The target is an AraC-like DNA-binding protein from Nitrospirillum, possibly a single domain of it.

Target sequence: MQAPLQTPTRPVSFLPPPPAAPPHVAPWDDRRIVTLVTAAQAALDHDLERARGCLDQLAALLDGTEKAPVDEAILLPSARATETGASKGGLAPWQLRCVMGHIQANLSRPLPVDQLAALANLSTNHFTRAFRASVGETPHTYVVKRRVRQAQILMLTTDQPLSEIAYGCGMADQAHLTRLFRQFVGETPLRWRRTWRRPMHSRDN

Starting antibody Fv, with the heavy and light chains each numbered sequentially: VH: EVQLVESGGGLVQPGGSLRLSCAASGFTIKYYLMHWVRQAPGKGLEWVASIRPARGETYYADSVKGRFTISADTSKNTAYLQMNSLRAEDTAVYYCARIHLLGLAYWGQGTLVTVSS VL: DIQMTQSPSSLSASVGDRVTITCRASQRVYGNLFFAWYQQKPGKAPKLLIYSASILQSGVPSRFSGSRSGTDFTLTISSLQPEDFATYYCQQLLYVGIATFGQGTKVEIK

Predicted structure:
């Protein structure tokens, strides 16, 4: 019995050490628990809806239901346009819809910033400033994060190899996907996919 | 391009059996979740069953559990719905569909199953 | 077991009207990830219009939009066109492999 509740390689090393049982006090999947708690804590200051989603997903995991829905709380967050008090210098609603719709529809293809600016009827320099004012990040960073998010979706909804997912998301190869995924998600695509493709209630019992 | 073609529908008596096929082209079904959705005449859409062919994971609506079996033959790029113990309420057009990202973006034309004496 | 209840079951509207269809989920879930809207014309397979509650599928006109408030999801057609005569279905995926459709809303052109 004597296995600790936590795996040796997890950040949960700062948690209290565990205590001593038969067959199978089945440990919860510590990786999912730690990930959801960490994500909820990270979201509390700026995205209360996401923090609640992480806690709801955690409650479903602890309840053990096999039918708990997969929720967007486990995906890389998508930046949202904000017009809060600083609408001057940002994109108009029609410009945002057009540009963001085009990006969403064409993630697998090149998305040069001058093409995006043309959709908004703006120069490239004006577009970049206005996009950052409305969205909070550069067009390039936004596109990269959308591609990583789409890769996460394909990892959950298909059994495609990671190399095919990388290509379908507009990345050069699996190594390119891995670098961007680690940068924005914090772990490898393979490890993340293994964590989240399992049914919510493990087969421990 | 992506295409799904259903076949195997027809007239069958109550208590009978029928096997539907969904032949896929333009993609490899091994990697994709495949769904069967039916629509009774004049009624709405009802999800029936789905399969992850690479993992052999299957899911069924309560209305068909124990009577229908979904399967896939990846070497033929085809999904199947074996329908046993058919009832009059199983009369419907049966569609196969494939998820793309977050919705059922690809549908076949449907095949009609009529369960009648 | 999530159930989806659509309202209204049918409606009649004139070309140019704004049309709103509502779908209520029986349980609250965070996010919009696996919620979709479909259009179906008589004798045809359904066509995906919107996924993730608000994202237009490729090729869908911009007069279509979707939104969510709590457990209520809304499909809006901002200016109804003659080709929009159809039945509309909402849909939620549970566990990706389990789907539930609303009962449908028939939109008739006056």
């Amino acid at each position: 019995m004597q296995a600790p509740l936590q795996t040796p390689t997890r950040p949960v090393s700062f948690l209290p050490p565990p205590p001593a049982a038969p067959p199978h006090v089945a440990p919860w999947d510590d990786r999912r628990i730690v990930t959801l708690v960490t994500a909820a804590q990270a979201a509390l200051d700026h995205d209360l809806e996401r923090a609640r989603g992480c806690l709801d997903q955690l409650a479903a995991l602890l309840d053990g239901t096999e039918k708990a829905p997969v929720d967007e709380a486990i995906l890389l967050p998508s930046a949202r346009a904000t017009e809060t008090g600083a609408s001057k210098g940002g994109l108009a609603p029609w410009q945002l819809r057009c540009v963001m719709g085009h990006i969403q529809a064409n993630l697998s293809r090149p998305l040069p910033v001058d093409q995006l600016a043309a959709l908004a009827n703006l120069s490239t320099n004006h577009f970049t400033r206005a996009f950052r004012a409305s969205v909070g990040e550069t067009p390039h960073t936004y596109v990269v994060k959308r591609r990583v998010r789409q890769a996460q979706i394909l990892m959950l909804t298909t059994d495609q190899p990671l190399s095919e997912i990388a290509y379908g998301c507009g990345m050069a190869d699996q190594a390119h996907l891995t670098r961007l995924f680690r940068q924005f998600v914090g772990e490898t695509p393979l490890r993340w996919r293994r964590t989240w493709r399992r049914p919510m209630h493990s087969r421990d019992n | 391009e992506v295409q799904l073609v259903e076949s195997g529908g027809g007239l069958v008596q109550p208590g009978g059996s029928l096997r539907l096929s969904c032949a896929a082209s333009g993609f490899t079904i091994k990697y994709y979740l495949m769904h069967w959705v039916r629509q009774a005449p004049g009624k709405g859409l009802e999800w029936v069953a789905s399969i992850r062919p690479a993992r052999g994971e299957t899911y069924y609506a309560d209305s068909v559990k124990g009577r229908f079996t979904i399967s896939a033959d990846t070497s033929k790029n085809t999904a199947y719905l074996q329908m046993n113990s058919l009832r009059a309420e199983d009369t419907a057009v049966y569609y196969c569909a494939r998820i793309h990202l977050l919705g059922l973006a690809y549908w076949g034309q449907g095949t009609l199953v009529t369960v009648s004496s | 077991d999530i159930q989806m209840t659509q309202s209204p079951s049918s409606l009649s509207a004139s070309v140019g009207d704004r049309v709103t269809i509502t779908c209520r989920a029986s349980q609250r879930v965070y996010g919009n990830l696996f919620f979709a809207w479909y259009q179906q014309k008589p004798g045809k397979a359904p066509k995906l219009l919107i996924y993730s509650a608000s994202i237009l599928q490729s090729g869908v006109p911009s007069r279509f939009s979707g939104s969510r408030s709590g457990t209520d999801f809304t499909l809006t057609i901002s200016s109804l066109q003659p080709e929009d005569f159809a039945t509309y279905y909402c849909q939620q995926l549970l566990y990706v492999g389990i789907a539930t459709f609303g009962q449908g809303t028939k939109v008739e052109i006056k």

All structures and effects described here come from computational prediction rather than measurement, and real binding may differ.

## Step 1: light 55

If we change light isoleucine 55 to threonine, we see no real change in predicted binding. Ile55 rests against the target's Gln104, which the smaller, more polar threonine only grazes. Light Phe34 meanwhile gains contact with the target's Pro69. The Gln104 contact seems to matter little, and the starting design remains the template, the best design so far on which each step builds.

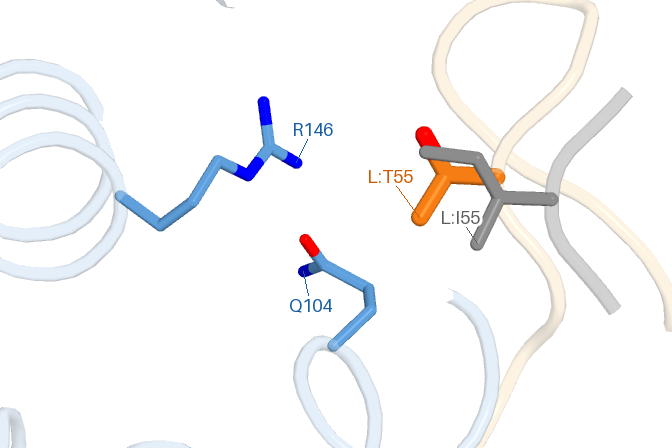
Light isoleucine 55 to threonine near target Gln104 and Arg146, with the old side chain gray, the new one orange and the target's residues blue. The close-ups each come from a single predicted structure, whose polar contacts are dashed; the text goes by what most predictions agree on, which may be fewer bonds.

## Step 2: heavy 30 and 32, light 95

Here the binder carries heavy lysine 30 to arginine, heavy tyrosine 32 to lysine and light tyrosine 95 to leucine, and it is predicted to bind far less well than the template. Before, Lys30 skims the target's Asp159, Tyr32 lies against its Thr158, and Tyr95 against its Lys67 and Met200. The variant cannot be placed reliably, so its contacts are unknown. Losing two broad aromatic surfaces may be the cost, but no single replacement can be blamed. The template stays.

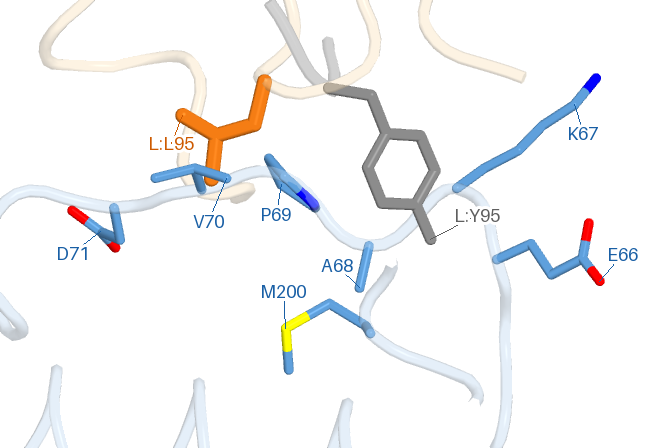
Light tyrosine 95 to leucine, laid onto the template's pose, with target Lys67, Pro69, Val70 and Met200.

## Step 3: light 31

In the light glycine 31 to arginine variant, the modelled hold on the target is about the same. Glycine hardly reaches the target's Asp71 and Glu72, whereas arginine lies along Glu72 and forms salt bridges with it and with target Glu49. Light Tyr95, however, loses the target's Met200. Exposed salt bridges compete with water and restrict a flexible side chain, which may explain why well-matched charges bring no net gain. We keep glycine.

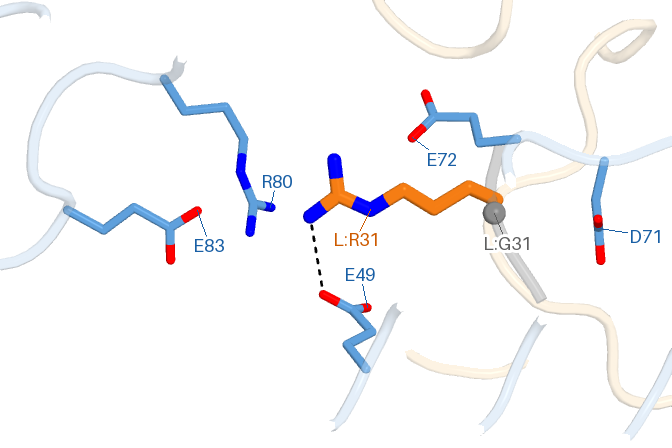
Light glycine 31 to arginine, with target Glu49, Asp71 and Glu72.

## Step 4: light 97

Next we assess light glycine 97 to aspartate, and its predicted binding is stronger than the template's. Glycine has no lasting contact, but aspartate extends a negative charge from CDR-L3 to form a salt bridge with the target's Arg198. The target's Met200 trades light Tyr95 for heavy Glu57, and light Asn32 gains a backbone hydrogen bond with target Asp71. The new charge pair probably drives the gain by securing the loop that carries Arg198. This variant becomes the template.

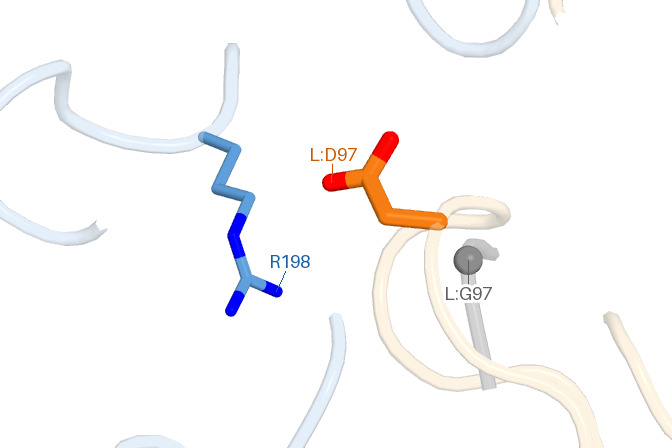
Light glycine 97 to aspartate, with target Arg198.

## Step 5: heavy 59

With heavy tyrosine 59 to leucine, the complex is expected to hold much as before. Tyrosine brushes the target's Arg198 and Asn205, while leucine settles against its His201. Heavy Leu33, heavy Glu57 and light Asp97 gain contacts with target Met200, but others lapse, including the packing of heavy Arg55 on target Asp159. The gains and losses appear to cancel, and Tyr59 stays.

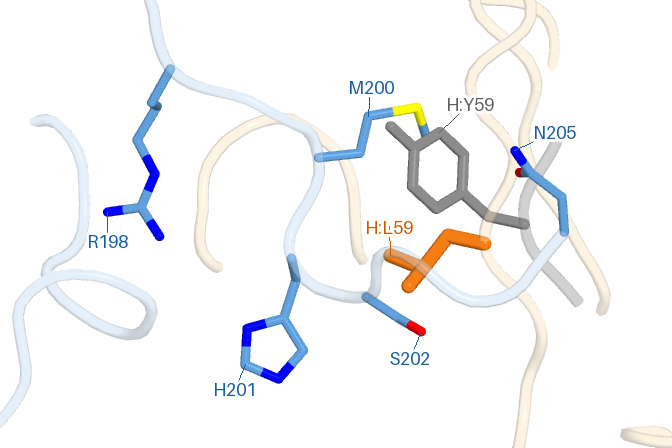
Heavy tyrosine 59 to leucine, with target Arg198, Met200, His201 and Asn205.

## Step 6: heavy 32 and 55, light 94

Heavy tyrosine 32 to arginine, heavy arginine 55 to lysine and light leucine 94 to asparagine together make what is probably a much worse binder. In the template, Tyr32 covers the target's Thr158 and hydrogen-bonds to its Gln160. Arg55 pairs with target Asp159, touches Met200 and hydrogen-bonds to the backbone of Arg198, while Leu94 meets target Lys67. No dependable pose emerges for the variant. As in step 2, a positive charge replaces Tyr32, which is suggestive but does not isolate the cause. We discard all three.

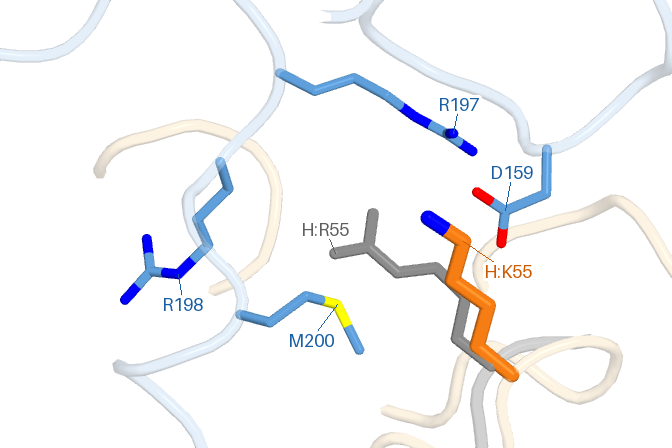
Heavy arginine 55 to lysine, laid onto the template's pose, with target Asp159, Arg197, Arg198 and Met200.

## Step 7: heavy 33 and 57, light 34

If we introduce heavy leucine 33 to proline, heavy glutamate 57 to aspartate and light phenylalanine 34 to methionine, we see tighter predicted binding. Leu33 has no regular partner, whereas proline sits against the target's Thr157. Met34 only grazes that threonine, where Phe34 made full contact, and the shorter Asp57 draws back from target Met200. Light Asn32 also loses its hydrogen bond with target Asp71.

Proline may fit Thr157 more snugly and stiffen CDR-H1, but the credit belongs to the set. All three enter the template, alongside light Asp97.

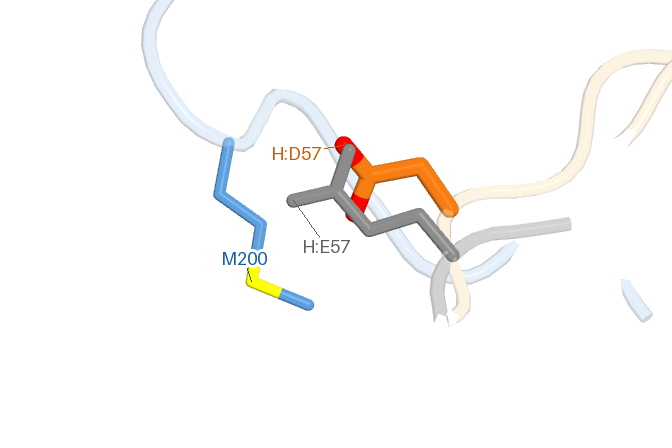
Heavy glutamate 57 to aspartate, with target Met200.

## Step 8: heavy 52 and 55, light 51

This binder carries heavy arginine 52 to lysine, heavy arginine 55 to glutamate and light tyrosine 51 to serine, and it underperforms the template in predicted binding. Lys52 gives up arginine's salt bridge with the target's Asp159 and sits near its positive Arg198. Glu55 pairs with target Arg197 and Arg198, but brings a negative charge beside Asp159, where Arg55 used to pack. Ser51 loses a faint contact with target Gln104, and heavy Pro33 leaves target Thr157. The new salt bridges may not repay the disruption around Asp159. The template stands.

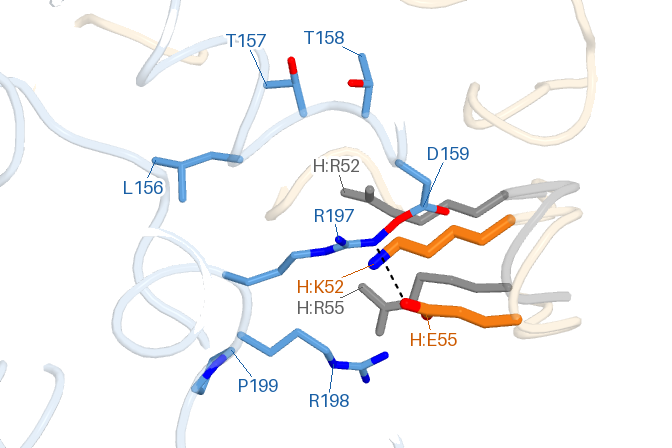
Heavy arginine 55 to glutamate and arginine 52 to lysine, with target Asp159, Arg197 and Arg198.

## Step 9: heavy 32

In the heavy tyrosine 32 to phenylalanine variant, the computed grip is essentially unchanged. Removing the hydroxyl removes the hydrogen bond to the target's Gln160, yet the ring still lies against Thr158 and Gln160. The ring therefore seems to be the useful part, consistent with steps 2 and 6, where it is absent. Tyrosine is retained.

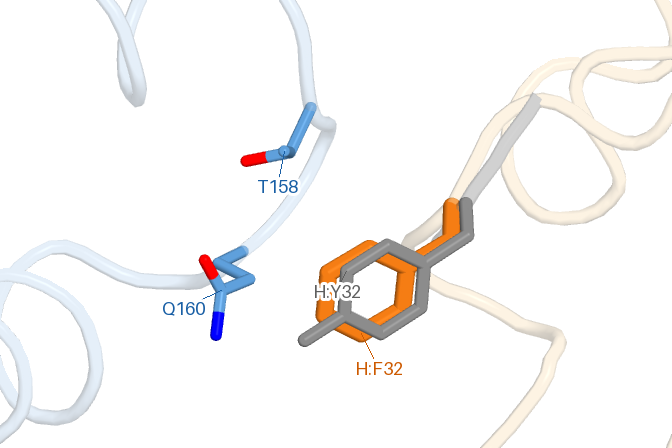
Heavy tyrosine 32 to phenylalanine, with target Thr158 and Gln160.

## Step 10: heavy 57

For heavy aspartate 57 to serine, predicted binding is on par with the template's. Aspartate only just reaches the target's Met200, and serine has no consistent contact. Heavy Arg55 picks up Met200, while light Met34 gains target Val70 and light Leu94 loses target Pro69. The negative charge at 57 looks dispensable, though with nothing gained we keep it.

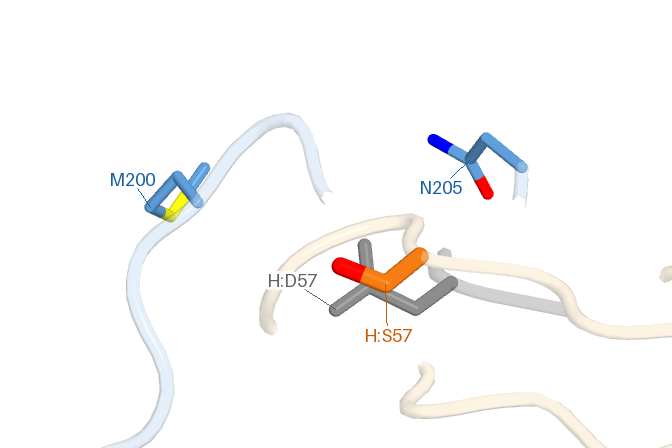
Heavy aspartate 57 to serine, with target Met200 and Asn205.

## Step 11: heavy 52, 57 and 59

Owing to heavy arginine 52 to leucine, aspartate 57 to isoleucine and tyrosine 59 to arginine, the modelled complex weakens sharply. The prediction settles on no trustworthy arrangement, so we can only reason from the old contacts. Leucine cannot reproduce Arg52's salt bridge with the target's Asp159, and Arg59 would put a positive charge where tyrosine leans on the target's Arg198. Either could hurt, and the role of Ile57, near target Met200, is unknown. None is carried forward.

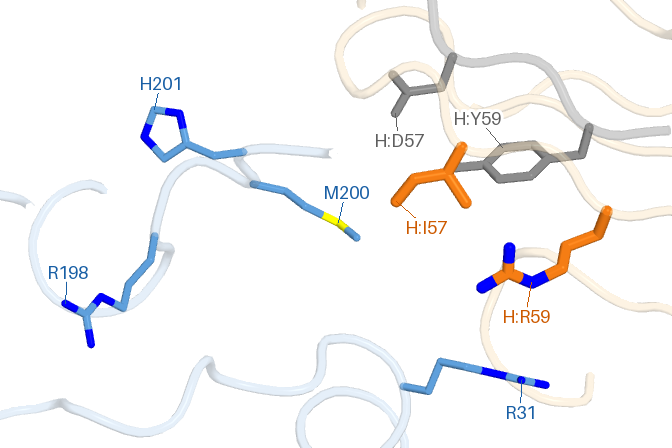
Heavy tyrosine 59 to arginine and aspartate 57 to isoleucine, with target Arg198, Met200 and His201.

## Step 12: heavy 33, light 51 and 94

Heavy proline 33 to tyrosine, light tyrosine 51 to leucine and light leucine 94 to arginine are probably a neutral change overall. Tyr33 only skims the target's Thr157, Leu51 drops the faint contact with its Gln104, and Arg94 leaves its Pro69 to brush Glu66. The binder shifts: heavy Arg55 loses its contacts around target Asp159 and Arg198, while heavy Leu102 and light Met34 gain target Val70. The contacts do not clearly explain why so much change costs so little. The template stays, but Pro33 does not look essential.

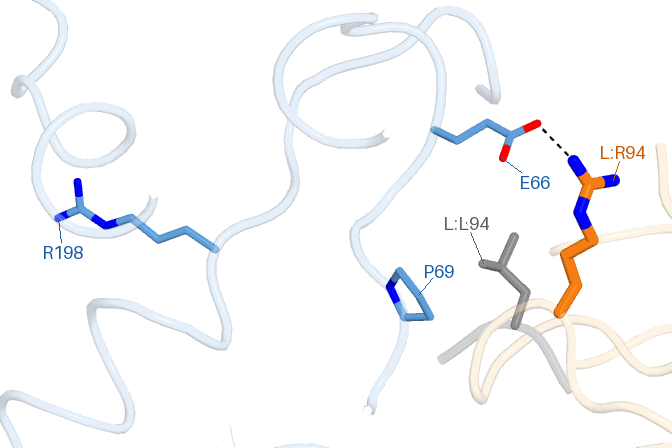
Light leucine 94 to arginine, with target Glu66, Pro69 and Arg198.

## Step 13: heavy 57 and 58, light 97

If we combine heavy aspartate 57 to asparagine, heavy threonine 58 to asparagine and light aspartate 97 to leucine, we see looser predicted binding. Asn57 still grazes the target's Met200, and Asn58 loses marginal contacts with its Ser202 and Asn205. Leu97 cannot form the salt bridge with target Arg198. The binder moves, heavy Arg55 and Tyr59 also let go of Arg198, and heavy Leu101 loses its backbone hydrogen bond with target Thr157. Given step 4, losing Asp97 is the likeliest cause, though it is not tested alone here. We keep the template.

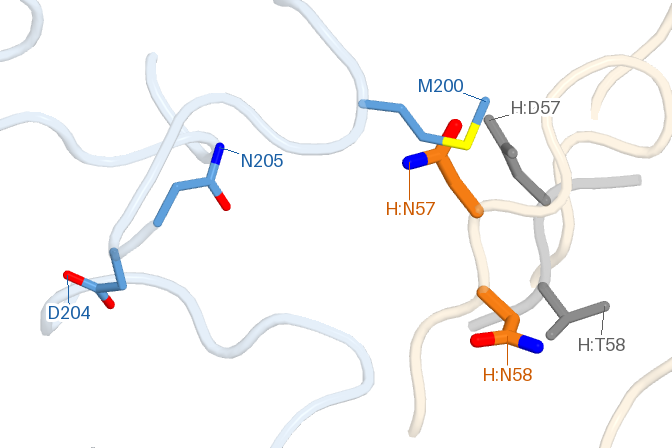
Heavy aspartate 57 to asparagine and threonine 58 to asparagine, with target Met200, Asp204 and Asn205.

## Step 14: heavy 52

Carrying only heavy arginine 52 to phenylalanine, the binder falls short of the template in predicted binding. The salt bridge with the target's Asp159 disappears, and the uncharged ring makes only glancing contact with Thr157 and Asp159. Heavy Arg55 takes over the pairing with Asp159, but heavy Leu101 loses its hydrogen bond with target Thr157 and light Leu94 leaves target Pro69. Together with the lysine and leucine variants in steps 8 and 11, this suggests that the site favors arginine's charge and reach. Arg52 stays.

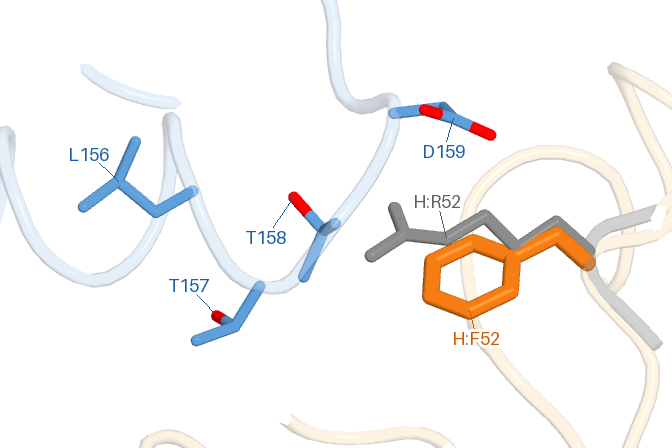
Heavy arginine 52 to phenylalanine, with target Thr157 and Asp159.

## Step 15: heavy 101

In the heavy leucine 101 to valine variant, the expected hold is about the same. Leucine reaches from CDR-H3 onto the target helix bearing Gln150, Ile153 and Leu154. The shorter valine loses that packing but preserves the backbone hydrogen bond with target Thr157, and heavy Arg55 gains target Met200. The backbone may matter more here than side-chain length. Leucine remains in the template.

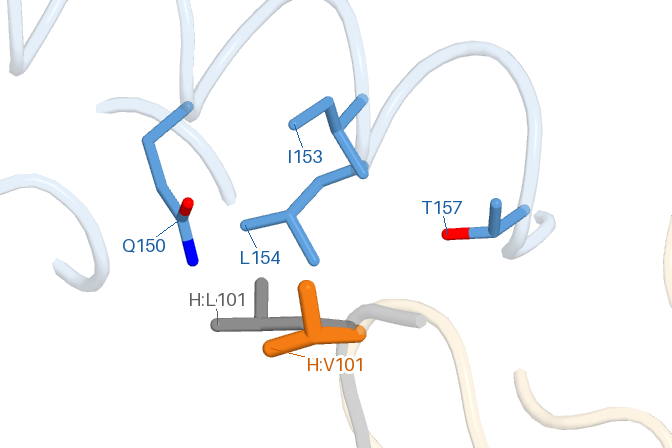
Heavy leucine 101 to valine, with target Gln150, Ile153, Leu154 and Thr157.

## Step 16: heavy 57

When we assess heavy aspartate 57 to glutamine, predicted binding is level with the template's. The longer, neutral side chain turns a slight touch on the target's Met200 into full contact, and light Met34 gains target Val70. Since serine does equally well without reaching Met200, that contact seems to add little. Aspartate stays.

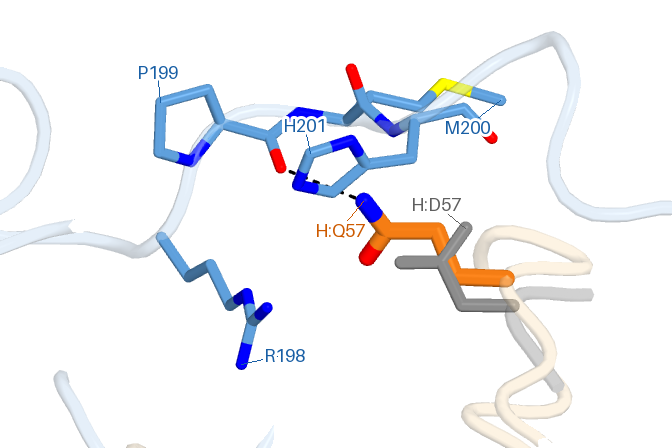
Heavy aspartate 57 to glutamine, with target Arg198, Met200 and His201.

## What the target wants

The best design is the template from step 7, with heavy Pro33 and Asp57 and light Met34 and Asp97. It is predicted to bind far better than the start, although its modelled interface is only moderately certain.

Final sequence: VH: EVQLVESGGGLVQPGGSLRLSCAASGFTIKYYPMHWVRQAPGKGLEWVASIRPARGDTYYADSVKGRFTISADTSKNTAYLQMNSLRAEDTAVYYCARIHLLGLAYWGQGTLVTVSS VL: DIQMTQSPSSLSASVGDRVTITCRASQRVYGNLMFAWYQQKPGKAPKLLIYSASILQSGVPSRFSGSRSGTDFTLTISSLQPEDFATYYCQQLLYVDIATFGQGTKVEIK

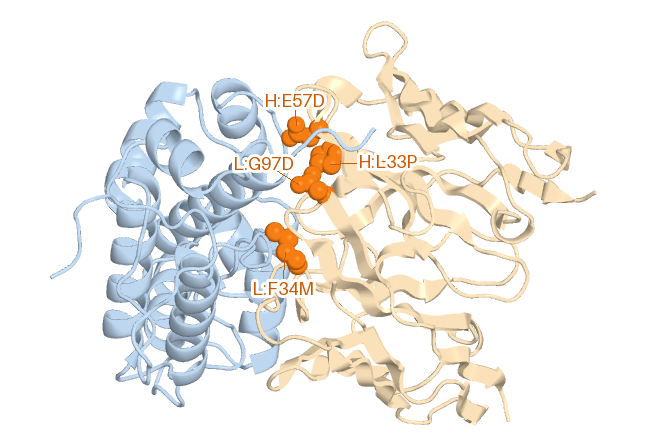
The whole final complex, with the target pale blue, the binder pale orange and the side chains that differ from the start as orange spheres.

The predictions favor complementary charges at two target loop residues: arginine at heavy 52 for Asp159, and aspartate at light 97 for Arg198. Heavy Arg55 spans the two sites, and heavy Tyr59 and light Tyr95 lie against Arg198. An aromatic ring at heavy 32, tyrosine or phenylalanine, suits target Thr158 and Gln160, while heavy Tyr31 forms a backbone hydrogen bond with Asp159.

Nonpolar side chains fill out the modelled interface. Heavy Pro33 and light Val96 meet target Thr157, heavy Leu101 and Leu102 cover the helix at Ile153, and light Tyr30, Leu33 and Leu94 cover the stretch from target Pro69 to Leu75. There is some freedom at heavy 57 and 101 and at light 31 and 55.

The predictions argue against removing either salt bridge. Less certainly, because these replacements come only in groups, they disfavor a positive charge at heavy 32 or 59 and a negative one at heavy 55, beside the target's Asp159.